# Fitting an antibody to a helix-turn-helix surface

How do you grip a small protein whose greasy side chains lie among hydroxyls, backbone amides and charges? Covering the nonpolar parts means taking water from their polar neighbors, which then need new partners. That is the problem posed by our target, a helix-turn-helix domain-containing protein from Pseudomonadota, possibly one domain of a longer chain.

Here is the target: MDHVEISYRLRRIGKTQADIARNLGVSPGVVSNVIHGRITSFTVASHIAALIGHEVSELWPSIYVFRPRKIRGGER

And here is our starting antibody Fv: VH: EVQLVESGGGLVKPGGSLKLSCAASGFTIEDYPMSWVRQSPEKRLEWVATIDPEDGTTYYPDSVKGRFTISRDNAKNTLYLQMSSLRSDDTAIYYCTRTYPQAWRFEYWGQGTILTVSS VL: DIVVTQSPKFMSTSAGDRVSITCKARQDVSRLFNWYQQKPGQSPKLLIYRATKRFTGVPDRFTGSGSGTDFTLTISSVQSEDVADYFCQQGLSLPLTFGAGTKLELK

Co-folded model of the target and the binder:
């Protein structure tokens, strides 16, 4: 789902990016960058997904495929 | 399957420090948001700390911010809570949880470890 | 902080009864609301998440409802194993906050 559709769905439920930033104690820039996929934050992204009734992988399918990080991180 | 075992609780004087541990099994802690939640002697539940699996960002309420530090050792599959400047109102059972950030739900809980702060 | 007020504080009921526990958030929290059960001598367990969804292994007699500020946990036919403390929690805004709890007992 692109950032325009995400922003539209947030607007439909009366939520602004500034509201989300206040709720989570992060800057509005962080919220904007997560919505646009410019940075990753599983906590912020999942919060947004929950607000609009979706899974994080539905909103950002190439970024947040919820799965164990042990393969991606490569560490023991 | 999913197991969380807290340890390190005890009796500490006000102003003291203590580090709690939570050994996780059945999953890899670096893949999930992890939290600490405490329960007072009056049975009130209070969220204490969360660590994000992706960027390691930590979140705290004002009641513990600056005094408590959540951290993890991925090689040991262990979550920590470093506590300092302890007060009597920090007396509680401390639970380790595997958290899911949709609605910030606490899905799996350990058995808890008891911290008592008393002169 | 979003204060969550839980009522009743205590509830004494008979097996087979229908009971309801209510939580009110001071601000609109959408459906970002969870319920926990803590049986005597045990840790809390997640019952209901996102206001209405049962977590894995939770019996059908537990139903969550509500959105916005008013939330209800209903037990349609109380069983002896349901003797516990019940807590609600809002998940919209940090700090995350819990209701004070409801102790459910059987007569």
């Amino acid at each position: 789902m692109d950032h325009v559709e995400i922003s539209y769905r947030l607007r439909r439920i009366g939520k602004t990016q500034a509201d989300i930033a206040r709720n989570l104690g992060v800057s509005p820039g962080v919220v904007s960058n997560v919505i646009h996929g410019r940075i990753t934050s599983f906590t912020v992204a999942s919060h947004i997904a929950a607000l609009i009734g979706h899974e994080v992988s539905e909103l950002w399918p190439s970024i947040y495929v919820f799965r164990p990080r042990k393969i991606r991180g490569g560490e023991r | 399957e999913v197991q969380l075992v807290e340890s390190g609780g005890g009796l500490v004087k006000p102003g003291g420090s203590l580090k709690l541990s939570c050994a996780a099994s059945g999953f890899t802690i670096e893949d999930y948001p992890m939290s600490w939640v405490r329960q007072s002697p009056e049975k009130r539940l209070e969220w204490v700390a969360t660590i994000d699996p992706e960027d390691g960002t930590t979140y705290y309420p004002d009641s513990v911010k600056g005094r408590f530090t959540i951290s993890r050792d991925n090689a040991k599959n262990t979550l920590y809570l470093q506590m300092s400047s302890l007060r009597s109102d920090d007396t509680a059972i401390y639970y380790c949880t595997r958290t899911y950030p949709q609605a910030w739900r606490f899905e799996y809980w350990g058995q808890g470890t008891i911290l008592t702060v008393s002169s | 902080d979003i204060v969550v007020t839980q009522s009743p504080k205590f509830m004494s009921t008979s097996a087979g009864d229908r009971v309801s526990i209510t939580c009110k958030a001071r601000q609109d929290v959408s459906r970002l609301f969870n319920w926990y059960q803590q049986k005597p001598g045990q840790s809390p367990k997640l019952l209901i998440y996102r206001a209405t969804k049962r977590f894995t292994g939770v019996p059908d007699r537990f139903t969550g409802s509500g959105s916005g500020t008013d939330f209800t946990l209903t037990i349609s036919s109380v069983q002896s194993e349901d003797v516990a403390d019940y807590f609600c929690q809002q998940g919209l805004s940090l700090p995350l906050t819990f209701g004070a709890g409801t102790k459910l007992e059987l007569k």

Numbering runs sequentially along each chain. Every binding verdict rests on a predicted interface, so structures and outcomes alike are computed rather than measured. We compare each mutant with the template, the best design so far.

At the outset, heavy-chain loops gather around target F42 and T43, and CDR-H3 continues along that helix toward A50. The light chain meets target N23, L24, H47, A50, L51 and E55.

## Around target F42 and T43

We begin with heavy-chain Y32->R, which ranks about level with the template. The tyrosine has no lasting contact with the target, and the arginine only grazes target P68 and K70. The new charge finds no acidic partner, and we keep the tyrosine.

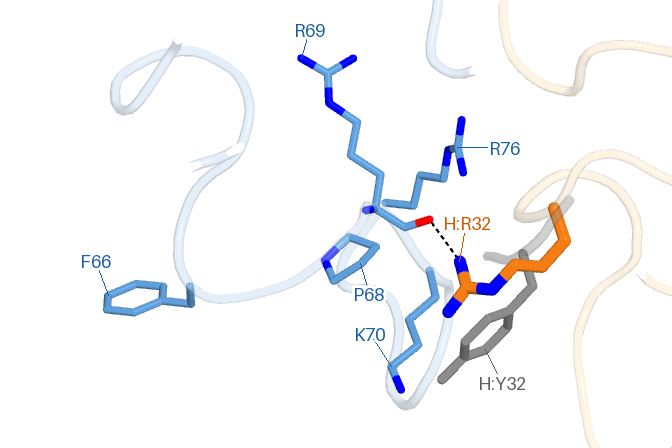
Heavy-chain Y32->R near target P68, R69 and K70, with the old side chain gray, the new one orange and target residues blue. These views use one predicted model apiece and draw its polar contacts as dashes; the text goes by what most predictions agree on, which may be fewer bonds.

Next comes heavy-chain D52->Q + light-chain S93->K, and this mutant ranks far worse. In the template, D52 hydrogen-bonds to the side chain and backbone of target T43, while S93 rests against target N23. The model cannot place the mutant reliably. Longer side chains may crowd these spots, but we cannot say which change is responsible.

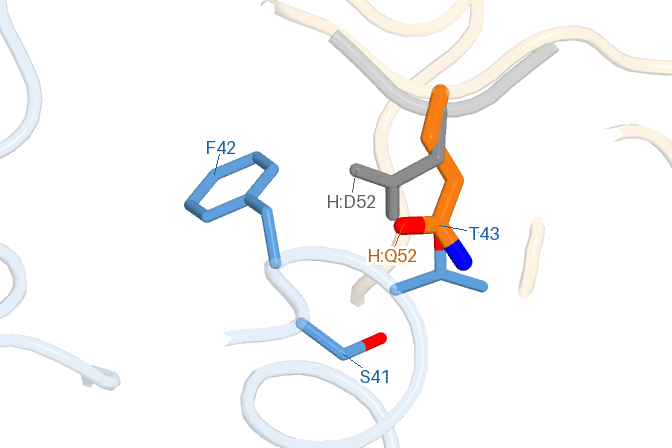
Heavy-chain D52->Q, laid onto the template's pose, beside target S41, F42 and T43.

With heavy-chain Y59->L + light-chain L92->H, the design is less likely to bind, by the model. Y59 lies against target T43; L92 touches target N23 and hydrogen-bonds through its backbone to H47. The new pose is uncertain, so losing an aromatic face or making a leucine polar are only candidate explanations. The template stays.

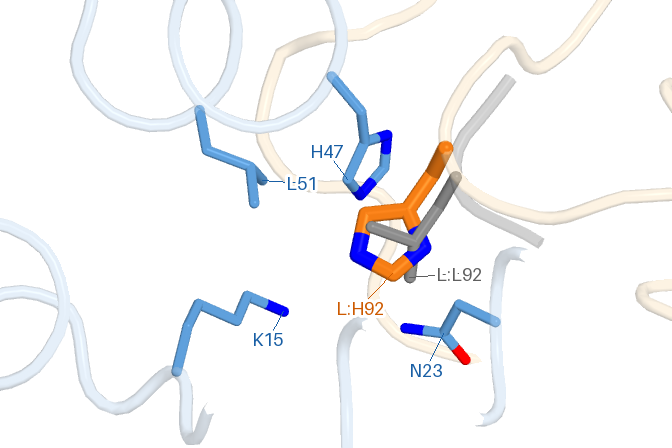
Light-chain L92->H among target K15, N23, H47 and L51.

Heavy-chain D31->W + Y100->V leaves the ranking essentially unchanged. Tryptophan touches target P68, as the aspartate does. Valine gives up the tyrosine's contact with target F42, and heavy-chain Q102 loses its hydrogen bond to the target H54 backbone. These contacts may be dispensable, or the changes may offset each other; neither change is kept.

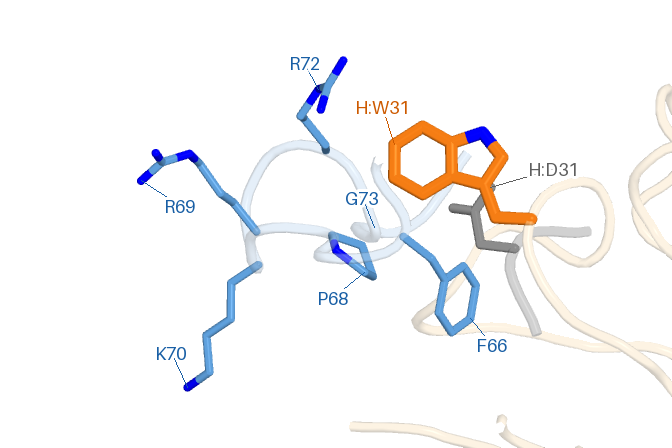
Heavy-chain D31->W near target F66, P68 and R69.

Now take heavy-chain P53->G + Y59->E, which ranks much lower. The template sets P53 against target F42 and Y59 against T43, whereas the mutant has no dependable pose. Glycine loosens a loop and glutamate is costly to bury, so either could contribute.

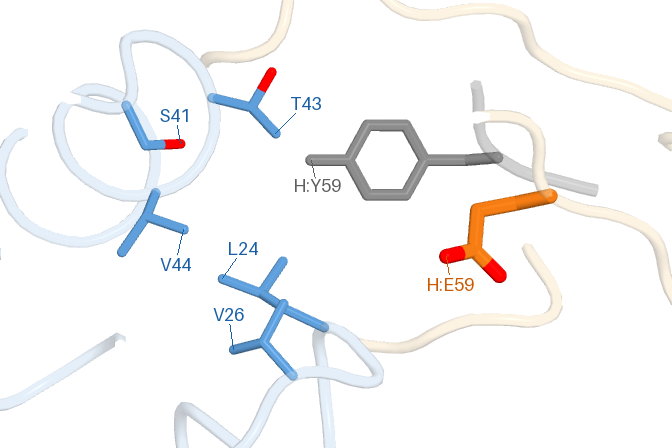
Heavy-chain Y59->E near target L24, V26 and T43.

## The helix and its flanking loops

Heavy-chain Q102->N ranks higher. Glutamine touches target S46 and A50 and hydrogen-bonds to E55 and the H54 backbone. Asparagine, one methylene shorter, retains the A50 contact and the backbone bond, while heavy-chain Y100 takes over the bond to E55. The shorter amide seems to fit while leaving that acid to a neighbor. This is our new template.

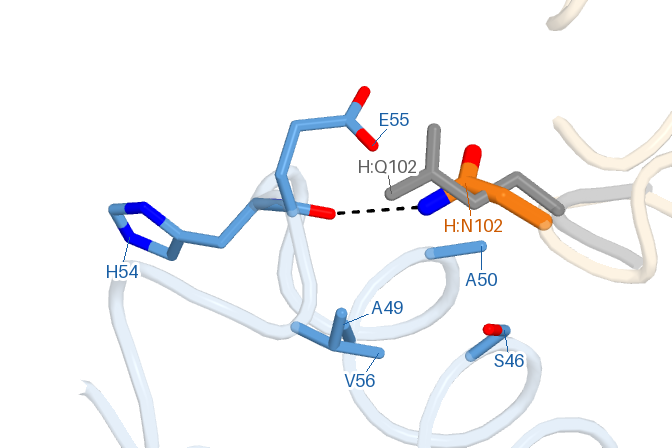
Heavy-chain Q102->N beside target S46, A50, H54 and E55.

On it we make heavy-chain E54->D + A103->G, and the result is more likely to bind, by the model. E54 lies against target F42 and pairs with R69. The aspartate instead touches T40, hydrogen-bonds to the F42 backbone and forms a salt bridge with R67. Glycine skims target A50, just as alanine does.

Heavy-chain D52 also settles against target T43, and Y100 against P68. The shorter acid may be better placed, or glycine may relax CDR-H3. We cannot divide the credit, and both go forward.

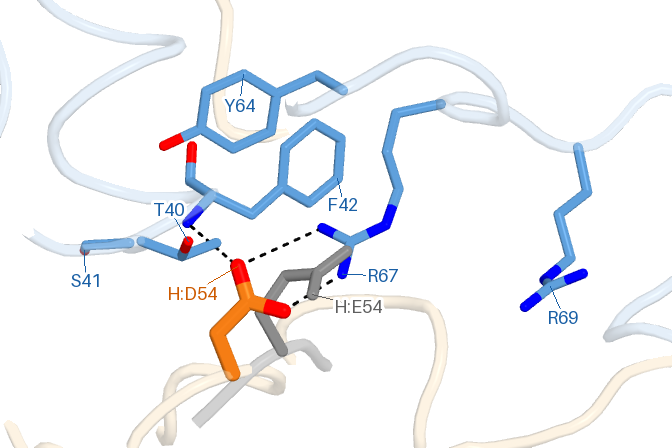
Heavy-chain E54->D with target T40, F42, R67 and R69.

Heavy-chain P33->V ranks better too. Both residues lie against target F42, and heavy-chain Y100 gains a close contact with target E55. That explains little, although removing proline's backbone constraint might let the loops adjust. Valine joins the template.

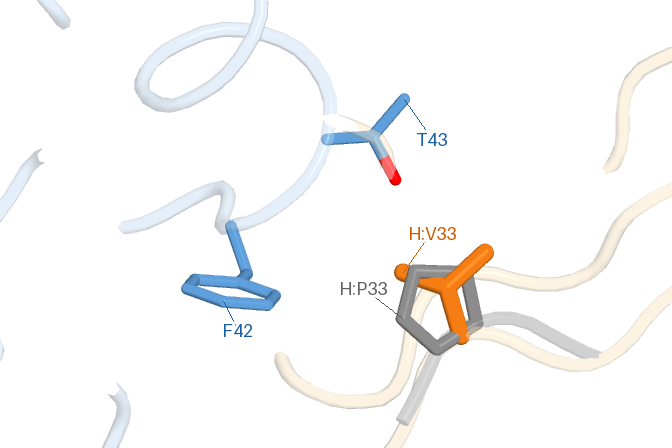
Heavy-chain P33->V next to target F42 and T43.

## Around target A50

Light-chain L32->E is far less likely to bind, by the model. Leucine covers target A50, a nonpolar contact on the helix, and with glutamate the model finds no convincing arrangement. Presumably a carboxylate is a poor substitute for hydrocarbon against an alanine methyl group.

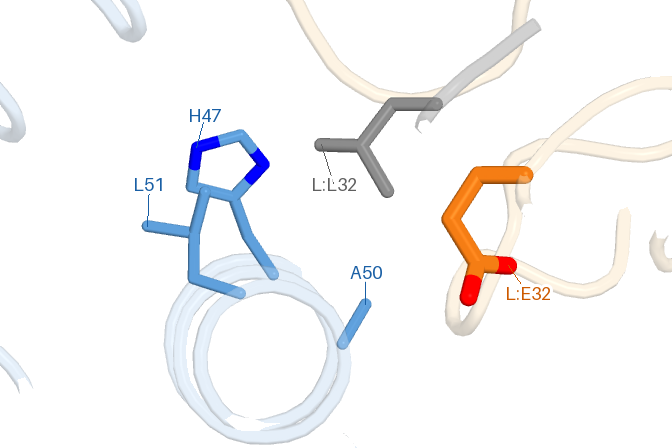
Light-chain L32->E facing target H47, A50 and L51.

The pair heavy-chain Y59->H + N102->I also ranks far lower. Y59 touches target T43, and N102 sits against S46 and A50 while bonding to the H54 backbone. The mutant's pose is unreliable. Isoleucine's side chain cannot hydrogen-bond, which suggests one cause, but the histidine could matter as well.

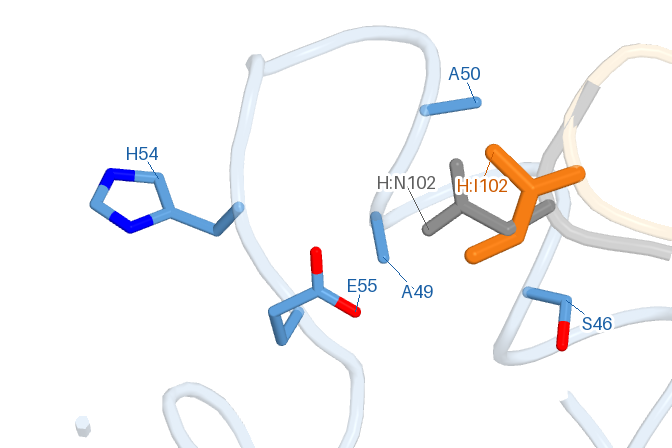
Heavy-chain N102->I near target S46, A50 and H54.

What about heavy-chain D55->Y + light-chain R50->W? The ranking hardly moves. Tyrosine, like the aspartate, only brushes target T40. Tryptophan exchanges arginine's hydrogen bond to the target A50 backbone for contact with A50 and G53.

Meanwhile, heavy-chain D54 and N102 gain hydrogen bonds to target T40 and the S46 backbone, respectively, and D52 loses its bond to the F42 backbone. It looks like an even trade, and the template stands.

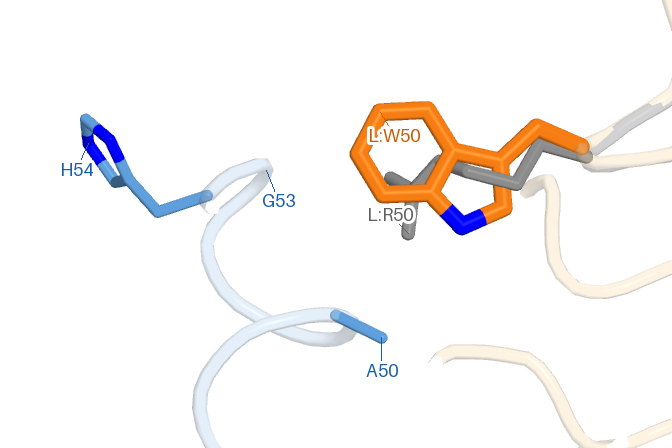
Heavy-chain R50's counterpart is not shown; this is light-chain R50->W beside target A50, G53 and H54.

For heavy-chain G103->R, the ranking drops sharply. Glycine scarcely meets target A50, whereas arginine makes a salt bridge with E55. Heavy-chain Y59 and Y100 also reach target V26 and R67, respectively. But Y100 loses its close contact with E55, and N102 loses its bond to the H54 backbone. The bulky newcomer appears to displace its neighbors, at a cost the salt bridge does not repay.

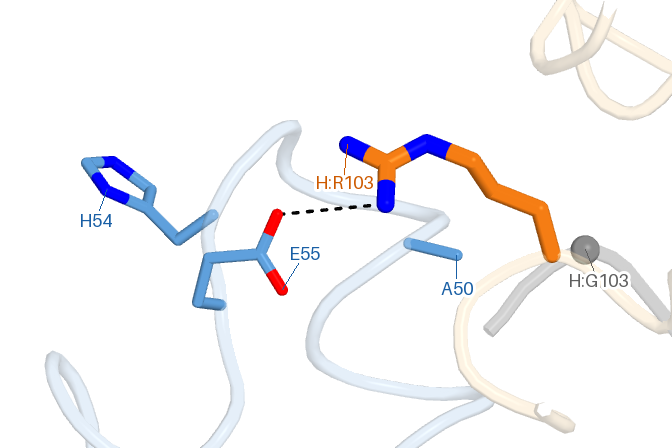
Heavy-chain G103->R near target A50, H54 and E55.

Returning to the light chain, L32->G ranks far worse. Leucine's contact with target A50 has no side chain to replace it, and the complex cannot be modelled with confidence. Since glycine adds no charge, the common thread with glutamate is probably the loss of nonpolar cover over the helix.

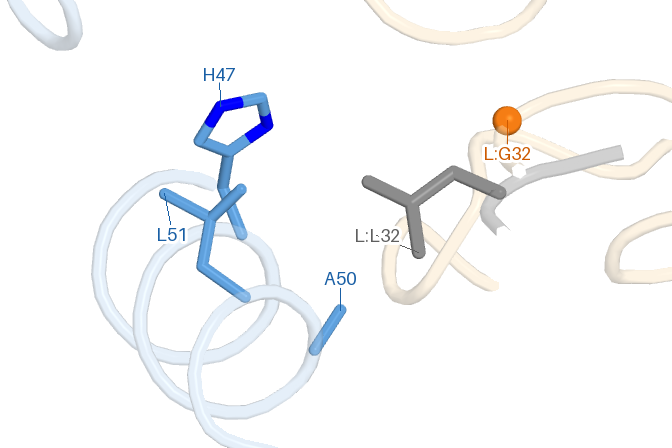
Light-chain L32->G opposite target H47, A50 and L51.

## Target T43 and the arginine-bearing tail

Heavy-chain D52->G ranks much the same as the template. Aspartate hydrogen-bonds to target T43 and to the backbones of F42 and T43; glycine just grazes T43. Heavy-chain D54 also loses target T40 and its salt bridge to R67, while N102 gains a bond to the S46 backbone and W104 leans against H47.

We keep the aspartate, but it appears replaceable. Losing its bonds alone is therefore unlikely to explain the earlier glutamine-containing mutant.

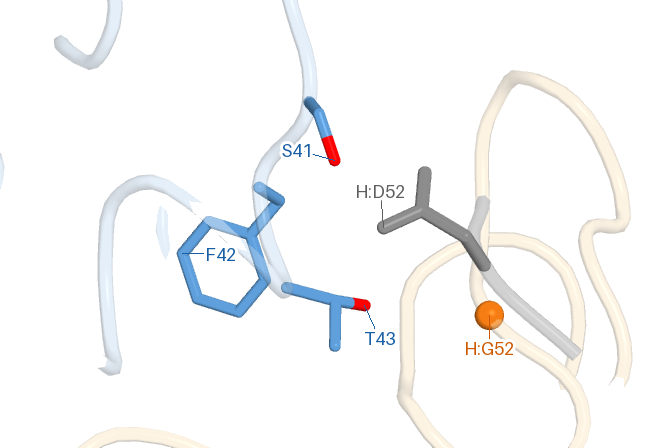
Heavy-chain D52->G alongside target S41, F42 and T43.

Heavy-chain R105->K makes no real difference to the ranking. Neither residue holds a persistent contact with the target, and the positive charge is preserved. Arginine stays.

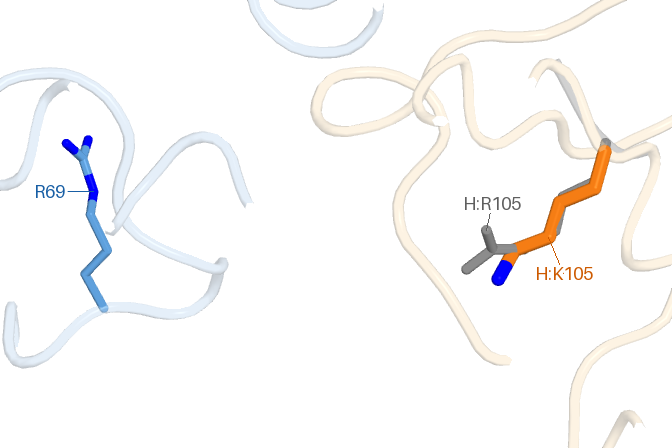
Heavy-chain R105->K with target R69.

Heavy-chain V33->H + T58->P ranks higher. Valine lies against target F42, whereas histidine rests against T43 and hydrogen-bonds to it. Neither residue at position 58 maintains contact with the target.

Heavy-chain N102 gains a hydrogen bond to the target S46 backbone. Light-chain R50 gains one to the H54 backbone, and light-chain D28 bonds through its own backbone to target K15. In exchange, heavy-chain D52 loses its bonds to the F42 and T43 backbone, and P53 leaves F42. Histidine suits a threonine's mix of methyl and hydroxyl, but proline could be reshaping CDR-H2, so the gain belongs to the pair. Both are kept.

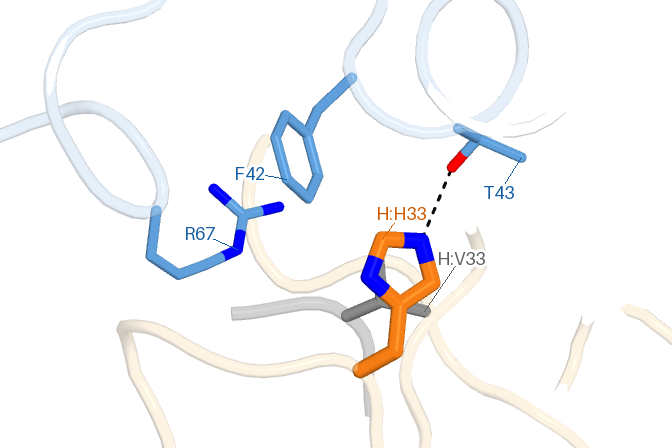
Heavy-chain V33->H near target F42, T43 and R67.

## What this surface wants

That mutant is our best design. It carries heavy-chain P33->H + E54->D + T58->P + Q102->N + A103->G, with the light chain unchanged. It ranks far better than the start, and its predicted interface is confident.

Its sequence is: VH: EVQLVESGGGLVKPGGSLKLSCAASGFTIEDYHMSWVRQSPEKRLEWVATIDPDDGTPYYPDSVKGRFTISRDNAKNTLYLQMSSLRSDDTAIYYCTRTYPNGWRFEYWGQGTILTVSS VL: DIVVTQSPKFMSTSAGDRVSITCKARQDVSRLFNWYQQKPGQSPKLLIYRATKRFTGVPDRFTGSGSGTDFTLTISSVQSEDVADYFCQQGLSLPLTFGAGTKLELK

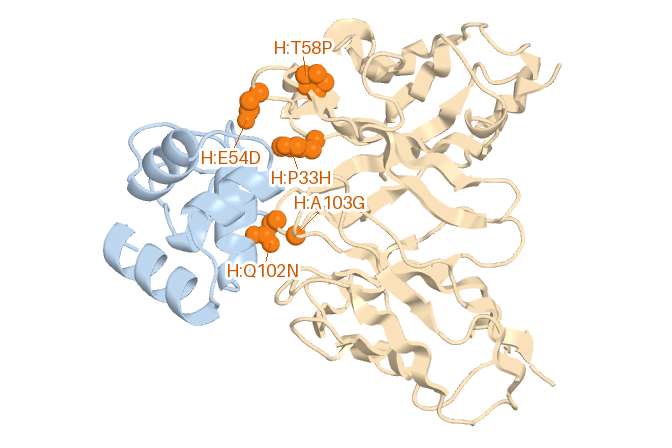
The whole final complex, with the target pale blue, the binder pale orange and side chains that differ from the start as orange spheres.

The predictions favor nonpolar cover for the target's helices, bordered by well-placed polar groups. Light-chain L32, over target A50 and L51, has the clearest case for a hydrophobic side chain. Heavy-chain Y100 and P101 cover F42, while W104 spans L24 and T43 and hydrogen-bonds to H47. Light-chain residues 92 to 94 hold N23, partly through backbone. P101, W104 and L94 are never varied, so their support is structural only.

In the heavy chain, the predictions favor a short amide at 102, facing the target S46 and H54 backbones, and a tiny residue at 103. The best design offers target T43 hydrogen-bonding partners at 33 and 52, although 52 tolerates glycine. Aspartates at 31 and 54 meet the tail's arginines, and heavy-chain Y100 and light-chain R50 share target E55.

They disfavor charging or removing the light-chain L32 side chain, and forcing arginine into heavy-chain 103. Be cautious with heavy-chain Y59 too: every mutant replacing it ranks lower, though each carries a second change. Above all, judge a new contact by what it does to its neighbors.